# Shaping a minibinder against an OmpA-like protein

The target was an OmpA-like peptidoglycan-associated outer membrane protein from Acetobacteraceae, or possibly one domain of it.

Target sequence: MRRRMLLTAAAPLILAGCESFNNLTGRRLEDEPVDVVFFTIDGDTLDDAGRAVVQGAARGAARHPYARVNVFGYAGPAGGVAFNRELSDRRARHVADLLREAGVAGDRIFVVPRGPVPFEAAPIESRRVEIRLARQ

Starting binder, 81 residues: DEIEKEIEKYYKLSKKRYVEFRQAINEGKPEEEIKELRSKLKASLSKAIKLLKSVSSPDSKHLSKLNLLKVIAPDVKELTK

This is the structural model for those sequences.
């Protein structure tokens, strides 16, 4: 019978001394980054670098299987509001599909289209999706 | 780390130059000025991308910056045609 000691599961501080220490990769949920991907003007699909960001976000989601994965879609302010709302939704759904393909359970993924937002320095800053892990 | 400082320098410079380049086009600046702005932008953009690709273990922020710069690059080429 090879039941590993599950001390790590029962003691979040595992302490330091056991699985967490051996790994030192026990990231806390609050330490996970907000993962951001950017799109071409009017685009709703990602290039290879953007897909790599999503793969990293999926690994973050796997480290925290109890967290929800919020996918916020954005679009630039130029153009019609309805168009940009739909674009932000398509961007977020594309990222959600990639997260699912990378192994994130679909019931953990929440698509939140935010529509048009202003940018600070460059219009590309509004053409984005943010992936945020949240407690739930 | 020296390479992280270089990445941040050229990433920010590329975003700034992209705005300047597009603004000059929108304002109808002389062709000579637009050509100079484009050349400076391409130089910093190429440097930033090269630096980011040289990172052996890129994190989420590295990949996000590379993603943004690679989205900008076609814009620069398209506007030069």
């Amino acid at each position: 019978m090879r039941r590993r000691m599950l001390l790590t599961a029962a003691a979040p501080l595992i302490l330091a001394g056991c699985e967490s220490f051996n790994n030192l990769t026990g990231r806390r949920l609050e330490d996970e980054p907000v993962d951001v991907v950017f799109f071409t003007i009017d685009g709703d699909t990602l290039d290879d670098a953007g897909r790599a960001v999503v793969q990293g976000a999926a690994r973050g989601a796997a480290r925290h299987p109890y967290a929800r994965v919020n996918v916020f879609g954005y679009a630039g302010p130029a153009g019609g509001v309805a168009f940009n709302r739909e674009l932000s939704d398509r961007r977020a759904r594309h990222v959600a599909d990639l997260l699912r393909e990378a192994g994130v359970a679909g019931d953990r993924i929440f698509v939140v289209p935010r529509g048009p937002v202003p940018f600070e320095a460059a219009p590309i800053e509004s053409r984005r999706v943010e992936i945020r892990l949240a407690r739930q | 780390d020296e390479i992280e400082k270089e990445i941040e320098k050229y990433y920010k410079l590329s975003k700034k130059r992209y705005v300047e380049f597009r603004q000059a086009i929108n304002e109808g600046k002389p062709e000579e000025e637009i050509k100079e702005l484009r050349s400076k932008l391409k130089a910093s953009l190429s440097k930033a991308i090269k630096l980011l690709k040289s990172v052996s273990s890129p994190d989420s922020k590295h990949l996000s910056k590379l993603n943004l710069l690679k989205v900008i690059a076609p814009d620069v080429k398209e506007l030069t045609k």

The site combined a target strand carrying Phe38, a helix presenting Ala49, Gly50 and Ala52, and a stretch around Ile124, with the charged Asp47 and Arg127 nearby. The binder lay against it mainly through its third helix, with some help from its first.

All structures and binding effects here were computed, and none were measured. A script chose swaps in the binder, and each variant was compared with its parent, the best design up to that point.

## Asn67 to Tyr and Val71 to Leu

We began in the third helix. Asn67 hydrogen-bonded to the target's Phe38 backbone and Asp47 while resting on Phe38, Ala49 and Gly50. Val71 lay against the target's Phe39, Thr40 and Ile124.

Swapping them for Tyr and Leu gave a large predicted loss, and the parent stayed. The variant could not be placed reliably on the target. Both side chains had grown, so crowding was plausible, though either swap could have been responsible.

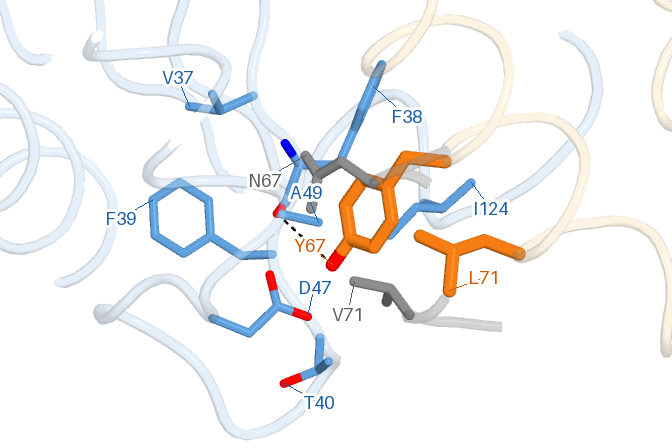
Asn67 to Tyr and Val71 to Leu, with old side chains in gray, new ones in orange, and target residues including Phe38, Asp47 and Ile124 in blue. In every panel, a dashed line is a polar contact in that particular model; a bond that most other predictions lack is treated as absent in the text.

## Val71 to Tyr

This variant changed only Val71, putting Tyr beside the target's Phe39, Thr40 and Ile124.

The predicted loss was again large, and no dependable binding arrangement emerged. A space suited to valine's short branches probably could not take an aromatic ring.

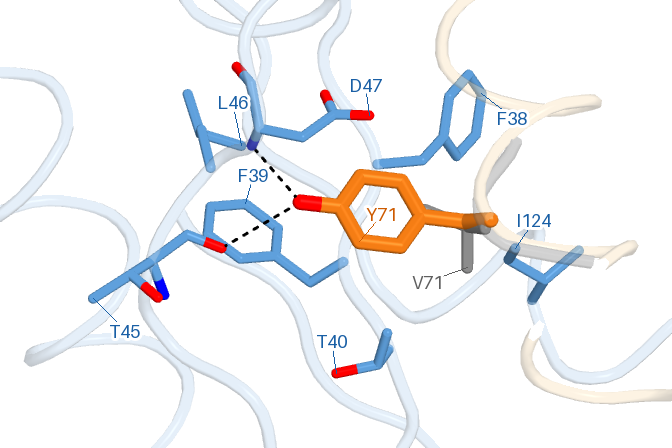
Val71 to Tyr near the target's Phe39, Thr40 and Ile124.

## Leu63 to Ala and Leu68 to Ala

Two leucines became alanines: Leu63, which touched the target's Ala52, and Leu68, which covered the target's Phe38 and Ile124.

The result was a predicted loss, so both leucines remained. Ala63 met the target's Val53 instead, while Ala68 kept Phe38 but no longer reached Ile124. The binder's Val71 also picked up the target's Phe38, apparently too little to replace the missing nonpolar surface.

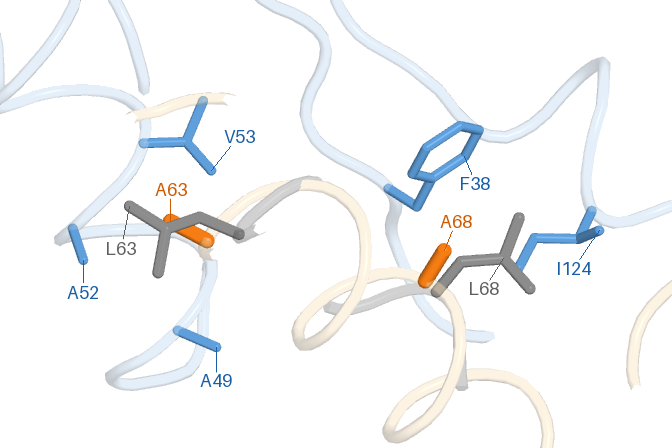
Leu63 to Ala and Leu68 to Ala, with the target's Phe38, Ala52, Val53 and Ile124.

## Asn67 to Tyr and Asp75 to Tyr

Here Tyr replaced both the hydrogen-bonding Asn67 and Asp75, which only grazed the target's Arg127.

A large predicted loss ruled the pair out, and the binder's position was uncertain. Tyrosine probably could not reproduce the short reach of asparagine's amide, although a cost at position 75 could not be excluded.

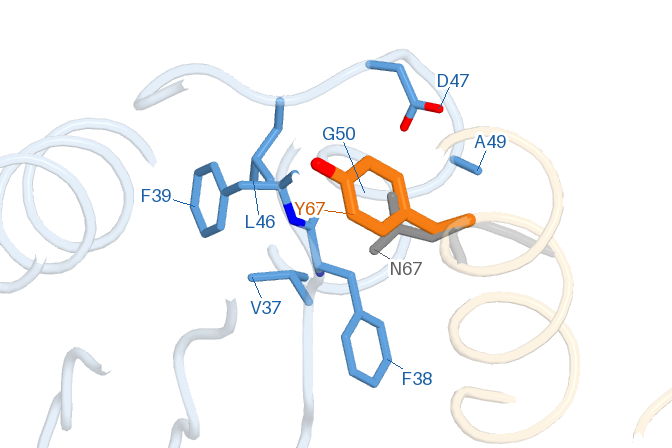
Asn67 to Tyr, with the variant laid onto the earlier design's pose beside the target's Phe38, Asp47, Ala49 and Gly50.

## Leu63 to Tyr and Leu68 to Tyr

Next, tyrosines took the places of Leu63, on the target's Ala52, and Leu68, on the target's Phe38 and Ile124.

This brought a predicted gain, and the variant became the parent. Tyr63 spanned the target's Ala49 and Ala52, and Tyr68 kept both of the leucine's partners. Elsewhere, the binder's Tyr18 reached the target's Ile124, and its Val71 reached the target's Phe38. The binder's Val19 left the target's Ala122, and its Ser60 and Ser64 lost hydrogen bonds to the target's Asp35 and Val36 backbone.

Alanines leave a shallow surface on which a ring can lie, and broader nonpolar contact may have outweighed the lost bonds. Neither tyrosine could be credited alone.

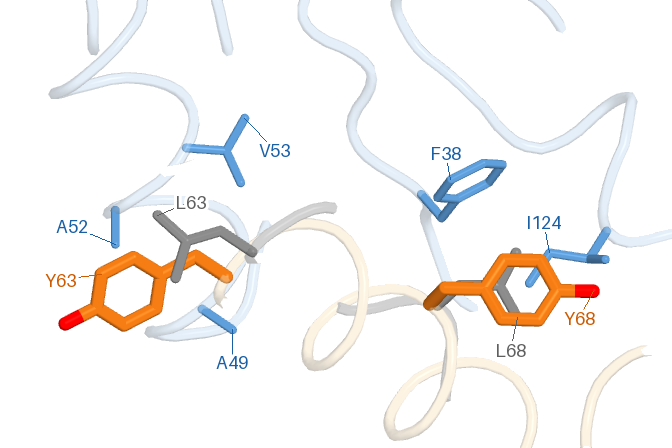
Leu63 to Tyr and Leu68 to Tyr, with the target's Phe38, Ala49, Ala52 and Ile124.

## Asn67 to Asp and Val71 to Met

In the new parent, Asn67 still bonded to the target's Phe38 backbone and Asp47, and Val71 sat among the target's Phe38, Phe39, Thr40 and Ile124. They became Asp and Met.

The variant was dropped after a large predicted loss. It docked differently, with Asp67 forming a salt bridge to the target's Arg127 and Met71 touching the target's Phe38, Ile124 and Arg127. Aspartate resembles asparagine in shape, but lacks its hydrogen-bond donor and would repel the target's Asp47, which may have helped displace the binder.

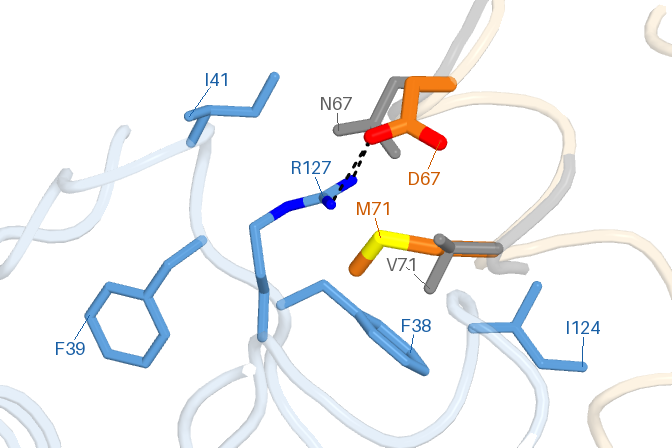
Asn67 to Asp and Val71 to Met, with the old binder laid onto the new pose near the target's Phe38, Ile124 and Arg127.

## Leu66 to Tyr and Lys70 to Glu

Leu66, resting on the target's Ala49, became Tyr. Lys70, which in this parent just brushed the target's Asp47, became Glu.

Together they produced a large predicted loss and were discarded. Tyr66 kept the same partner, but Glu70 put a negative charge close to the target's Asp47. Repulsion was the likeliest reason. The binder's Ser60 and Ser64 regained their hydrogen bonds and its Tyr63 reached the target's Val53, without rescuing the variant.

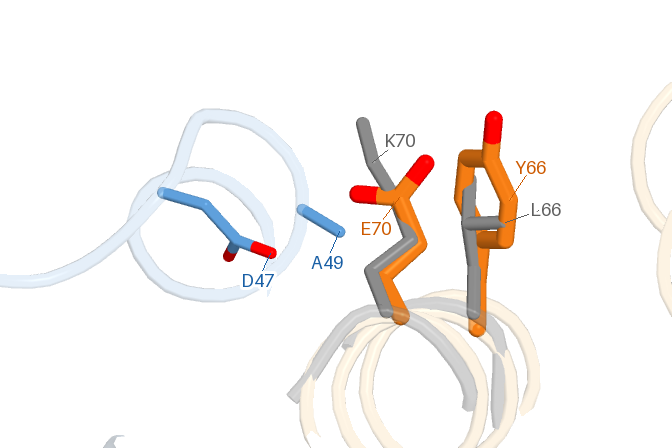
Leu66 to Tyr and Lys70 to Glu beside the target's Asp47 and Ala49.

## Ser60 to Thr

Ser60 made only glancing contact with the target's Val53, Gly56 and Arg59. Swapping it for Thr added a methyl group.

That was enough for a predicted gain, and Thr60 was carried forward. It settled against the target's Val53, suggesting that the methyl filled a small nonpolar gap.

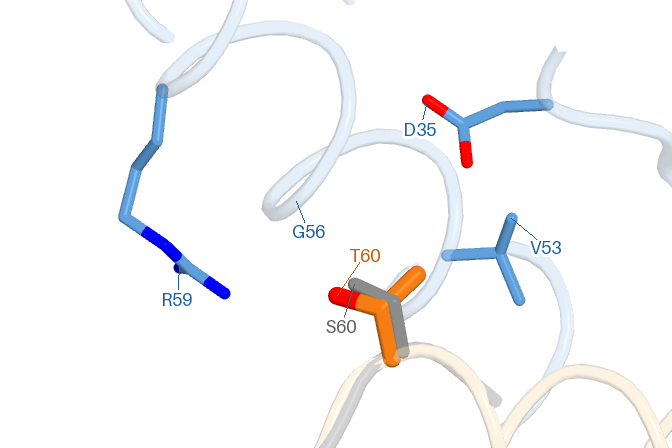
Ser60 to Thr, with the target's Asp35, Val53, Gly56 and Arg59.

## Val71 to Glu

Val71, now nestled against the target's Phe38, Phe39 and Ile124, was swapped for Glu.

Valine stayed, because the predicted loss was large. Glu71 still touched both target phenylalanines, bonded to the target's Thr40 backbone, and used its own backbone to bond to the target's Arg127. However, it also approached the target's Asp47. Placing a charge in greasy surroundings, next to another acid, probably cost more than those bonds returned.

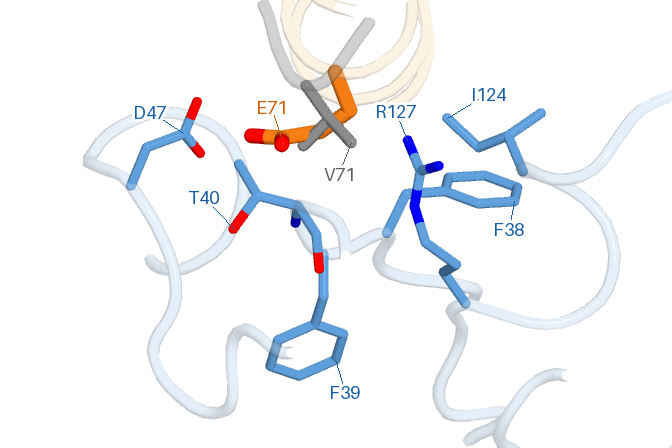
Val71 to Glu among the target's Phe38, Phe39, Thr40, Asp47 and Arg127.

## Ser46 to Ala

Ser46, in the binder's second helix, had no lasting contact with the target. It became Ala.

Predicted binding was essentially unchanged, and the parent was retained. Alanine did not engage the target either, as one would expect away from the interface.

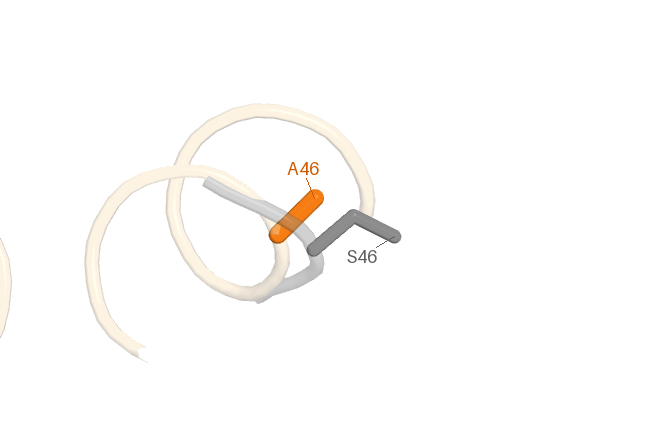
Ser46 to Ala, with no target residue close enough to be drawn.

## Asn67 to Leu and Tyr68 to Phe

Leu replaced Asn67, the partner of the target's Phe38 backbone and Asp47, while Phe replaced Tyr68 over the target's Phe38 and Ile124.

What followed was a large predicted loss, with no trustworthy placement of the binder. Leucine is close to asparagine in size, but its side chain cannot hydrogen-bond. This hinted that the amide mattered, though the missing hydroxyl at position 68 may have contributed.

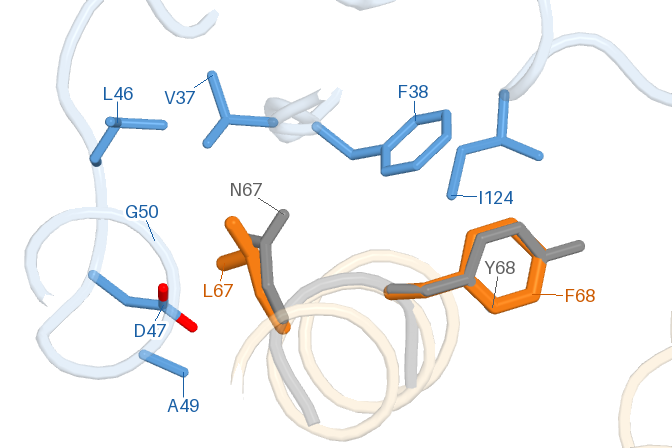
Asn67 to Leu and Tyr68 to Phe, laid onto the earlier design's pose near the target's Phe38, Asp47 and Ile124.

## Tyr63 to Phe and Val71 to Asp

Tyr63, lying across the target's Ala49 and Ala52, became Phe. Val71, against the target's Phe38, Phe39 and Ile124, became Asp.

This pair suffered a large predicted loss and was set aside. The modelled complex was too uncertain to read, but the earlier glutamate made another acid at position 71 the natural suspect.

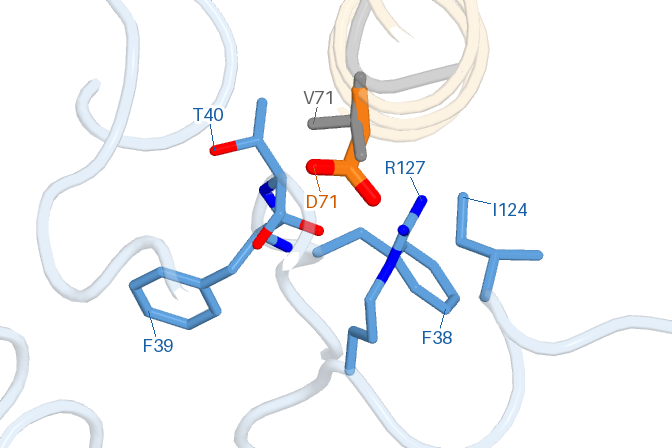
Val71 to Asp, laid onto the earlier design's pose beside the target's Phe38, Phe39 and Ile124.

## Ser64 to Trp and Asn67 to Tyr

Ser64 lightly touched the target's Val36 and Val53, about a helical turn from Asn67 and its hydrogen bonds. They were swapped for Trp and Tyr.

The parent survived, as the variant showed a large predicted loss and found no convincing fit. Two bulky rings may have held the helix away from the target's strand, although the tryptophan's share was unknown.

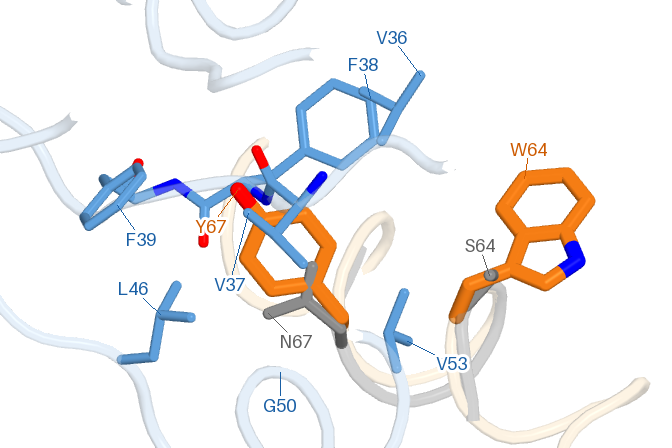
Ser64 to Trp and Asn67 to Tyr, laid onto the earlier design's pose near the target's Val36, Phe38, Gly50 and Val53.

## Asn67 to Tyr and Tyr68 to Val

Asn67, tucked against the target's Ala49 and Gly50, became Tyr, while Tyr68, on the target's Phe38 and Ile124, shrank to Val.

Once more the predicted loss was large, and no clear arrangement was found. A smaller neighbour did not make Tyr67 acceptable, perhaps because the ring clashed with the target itself. Valine may also have surrendered useful contact.

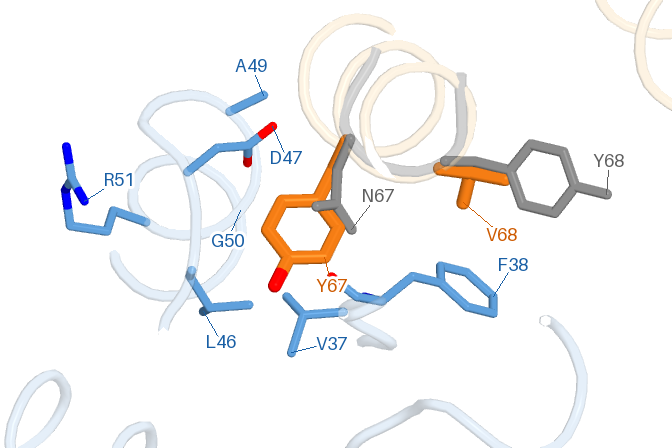
Asn67 to Tyr and Tyr68 to Val, laid onto the earlier design's pose by the target's Phe38, Asp47, Ala49 and Gly50.

## Val19 to Ala and Arg22 to Pro

In the binder's first helix, Val19 touched the target's Ala121 and Arg22 leaned on the target's Pro123. They became Ala and Pro.

The prediction hardly moved, and neither swap was adopted. Ala19 merely skimmed the target's Ala121 and Ala122, and Pro22 its Ala121 and Pro123. The original contacts probably contributed little. Proline often disrupts helices, and the contacts did not explain why it was tolerated.

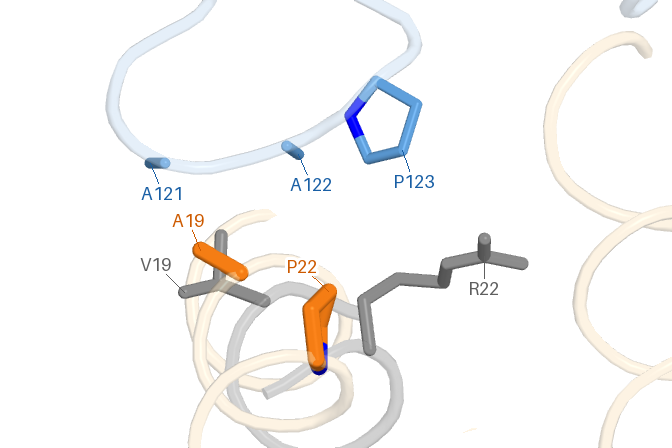
Val19 to Ala and Arg22 to Pro, with the target's Ala121, Ala122 and Pro123.

## Arg22 to Tyr and Pro74 to Glu

Arg22, on the target's Pro123, now became Tyr. In the third helix, Pro74, which scarcely reached the target's Thr40, became Glu.

A predicted gain made this the new parent. Tyr22 spread over the target's Phe119, Ala122 and Pro123, and Glu74 rested on the target's Thr40. The binder's Glu78 gained contact with the target's Ile41, while its Ile72 lost the target's Ile124. The ring may have covered the nonpolar patch better, and removing proline may have steadied the helix, but the two effects were not separated.

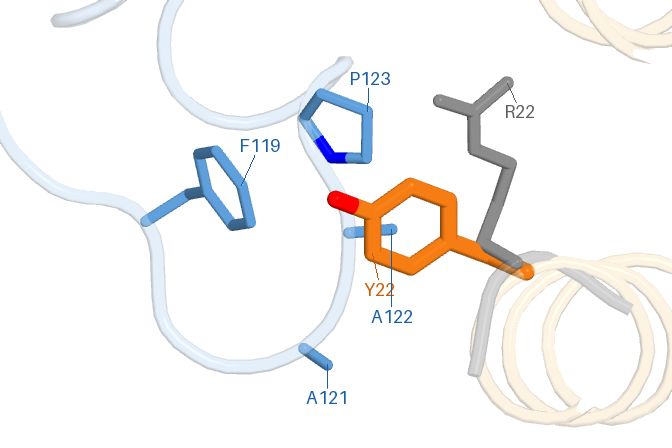
Arg22 to Tyr beside the target's Phe119, Ala121, Ala122 and Pro123.

## Tyr63 to Arg and Glu74 to Lys

Arg replaced Tyr63 over the target's Ala49 and Ala52, and Lys replaced Glu74 on the target's Thr40.

The outcome was a predicted loss, leaving the parent in place. Lys74 kept its contact and added a salt bridge to the target's Asp47. Arg63 touched the target's Ala52 and Val53 but came near its positively charged Arg59. The binder's Thr60 shifted from the target's Val53 to Pro33 and Asp35, its Tyr22 lost the target's Phe119, and its Asn67 lost the bond to the target's Asp47. Repulsion and these rearrangements plausibly outweighed the salt bridge.

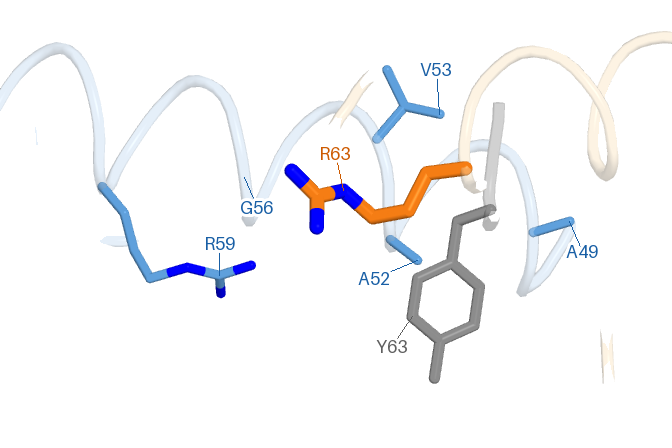
Tyr63 to Arg, with the target's Ala49, Ala52, Val53 and Arg59.

## Tyr63 to Phe

Tyr63, on the target's Ala49 and Ala52, was swapped for Phe alone, removing just the hydroxyl.

There was no appreciable predicted gain or loss, and Tyr stayed. Phe63 covered the same alanines, suggesting that the ring did the work. This also pointed to Asp71 as the source of the loss when those two swaps were paired.

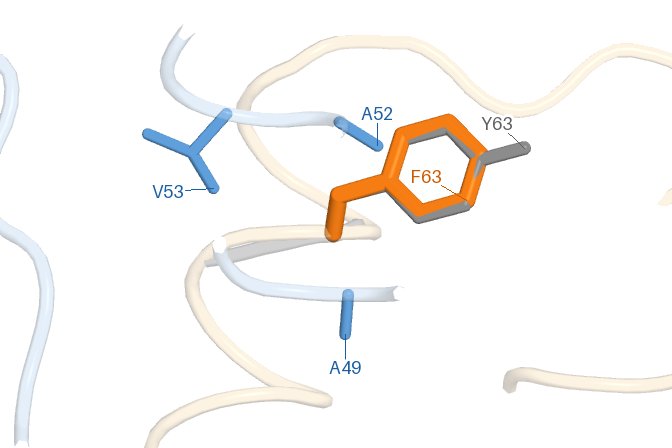
Tyr63 to Phe beside the target's Ala49, Ala52 and Val53.

## The resulting design and what the predictions favored

The best design carried Arg22 to Tyr, Ser60 to Thr, Leu63 to Tyr, Leu68 to Tyr and Pro74 to Glu. It showed a large predicted gain over the start, with a confidently modelled interface.

Final binder: DEIEKEIEKYYKLSKKRYVEFYQAINEGKPEEEIKELRSKLKASLSKAIKLLKSVSSPDTKHYSKLNYLKVIAEDVKELTK

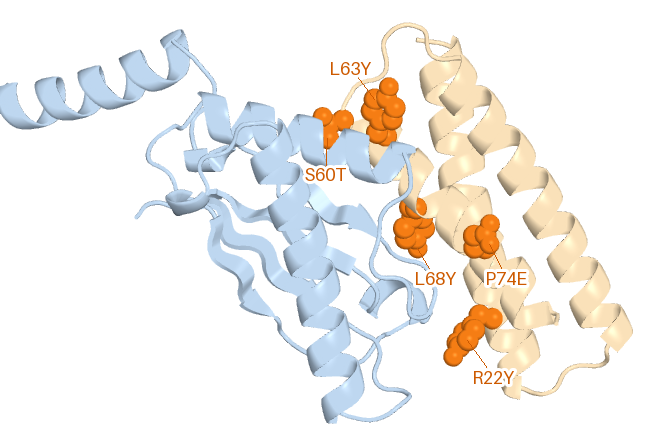
The whole final complex, with the target in pale blue, the binder in pale orange, and side chains that differ from the start as orange spheres.

At the centre, the predictions favored two compact binder residues: Asn67, whose amide bonded to the target's Phe38 backbone and Asp47, and the nonpolar Val71, against the target's Phe38, Phe39 and Ile124. Every variant that altered either had a large predicted loss, although only position 71 was tested alone.

Around them, the predictions favored broad nonpolar coverage. That meant aromatic rings at binder position 63 over the target's Ala49 and Ala52, at 68 over its Phe38 and Ile124, and at 22 over its Phe119, Ala122 and Pro123, though each ring arrived in a paired swap. Threonine at 60, against the target's Val53, helped on its own. At the edge, the binder's Glu74, Asp75 and Glu78 met the target's Thr40, Arg127 and Ile41, respectively.

The predictions argued against bulky rings or acids at binder positions 67 and 71, and against trimming both 63 and 68 to alanine. They also disfavored variants with an acid at 70 near the target's Asp47, or a positive charge at 63 near the target's Arg59. Extra hydrogen bonds or salt bridges did not rescue variants that brought like charges together.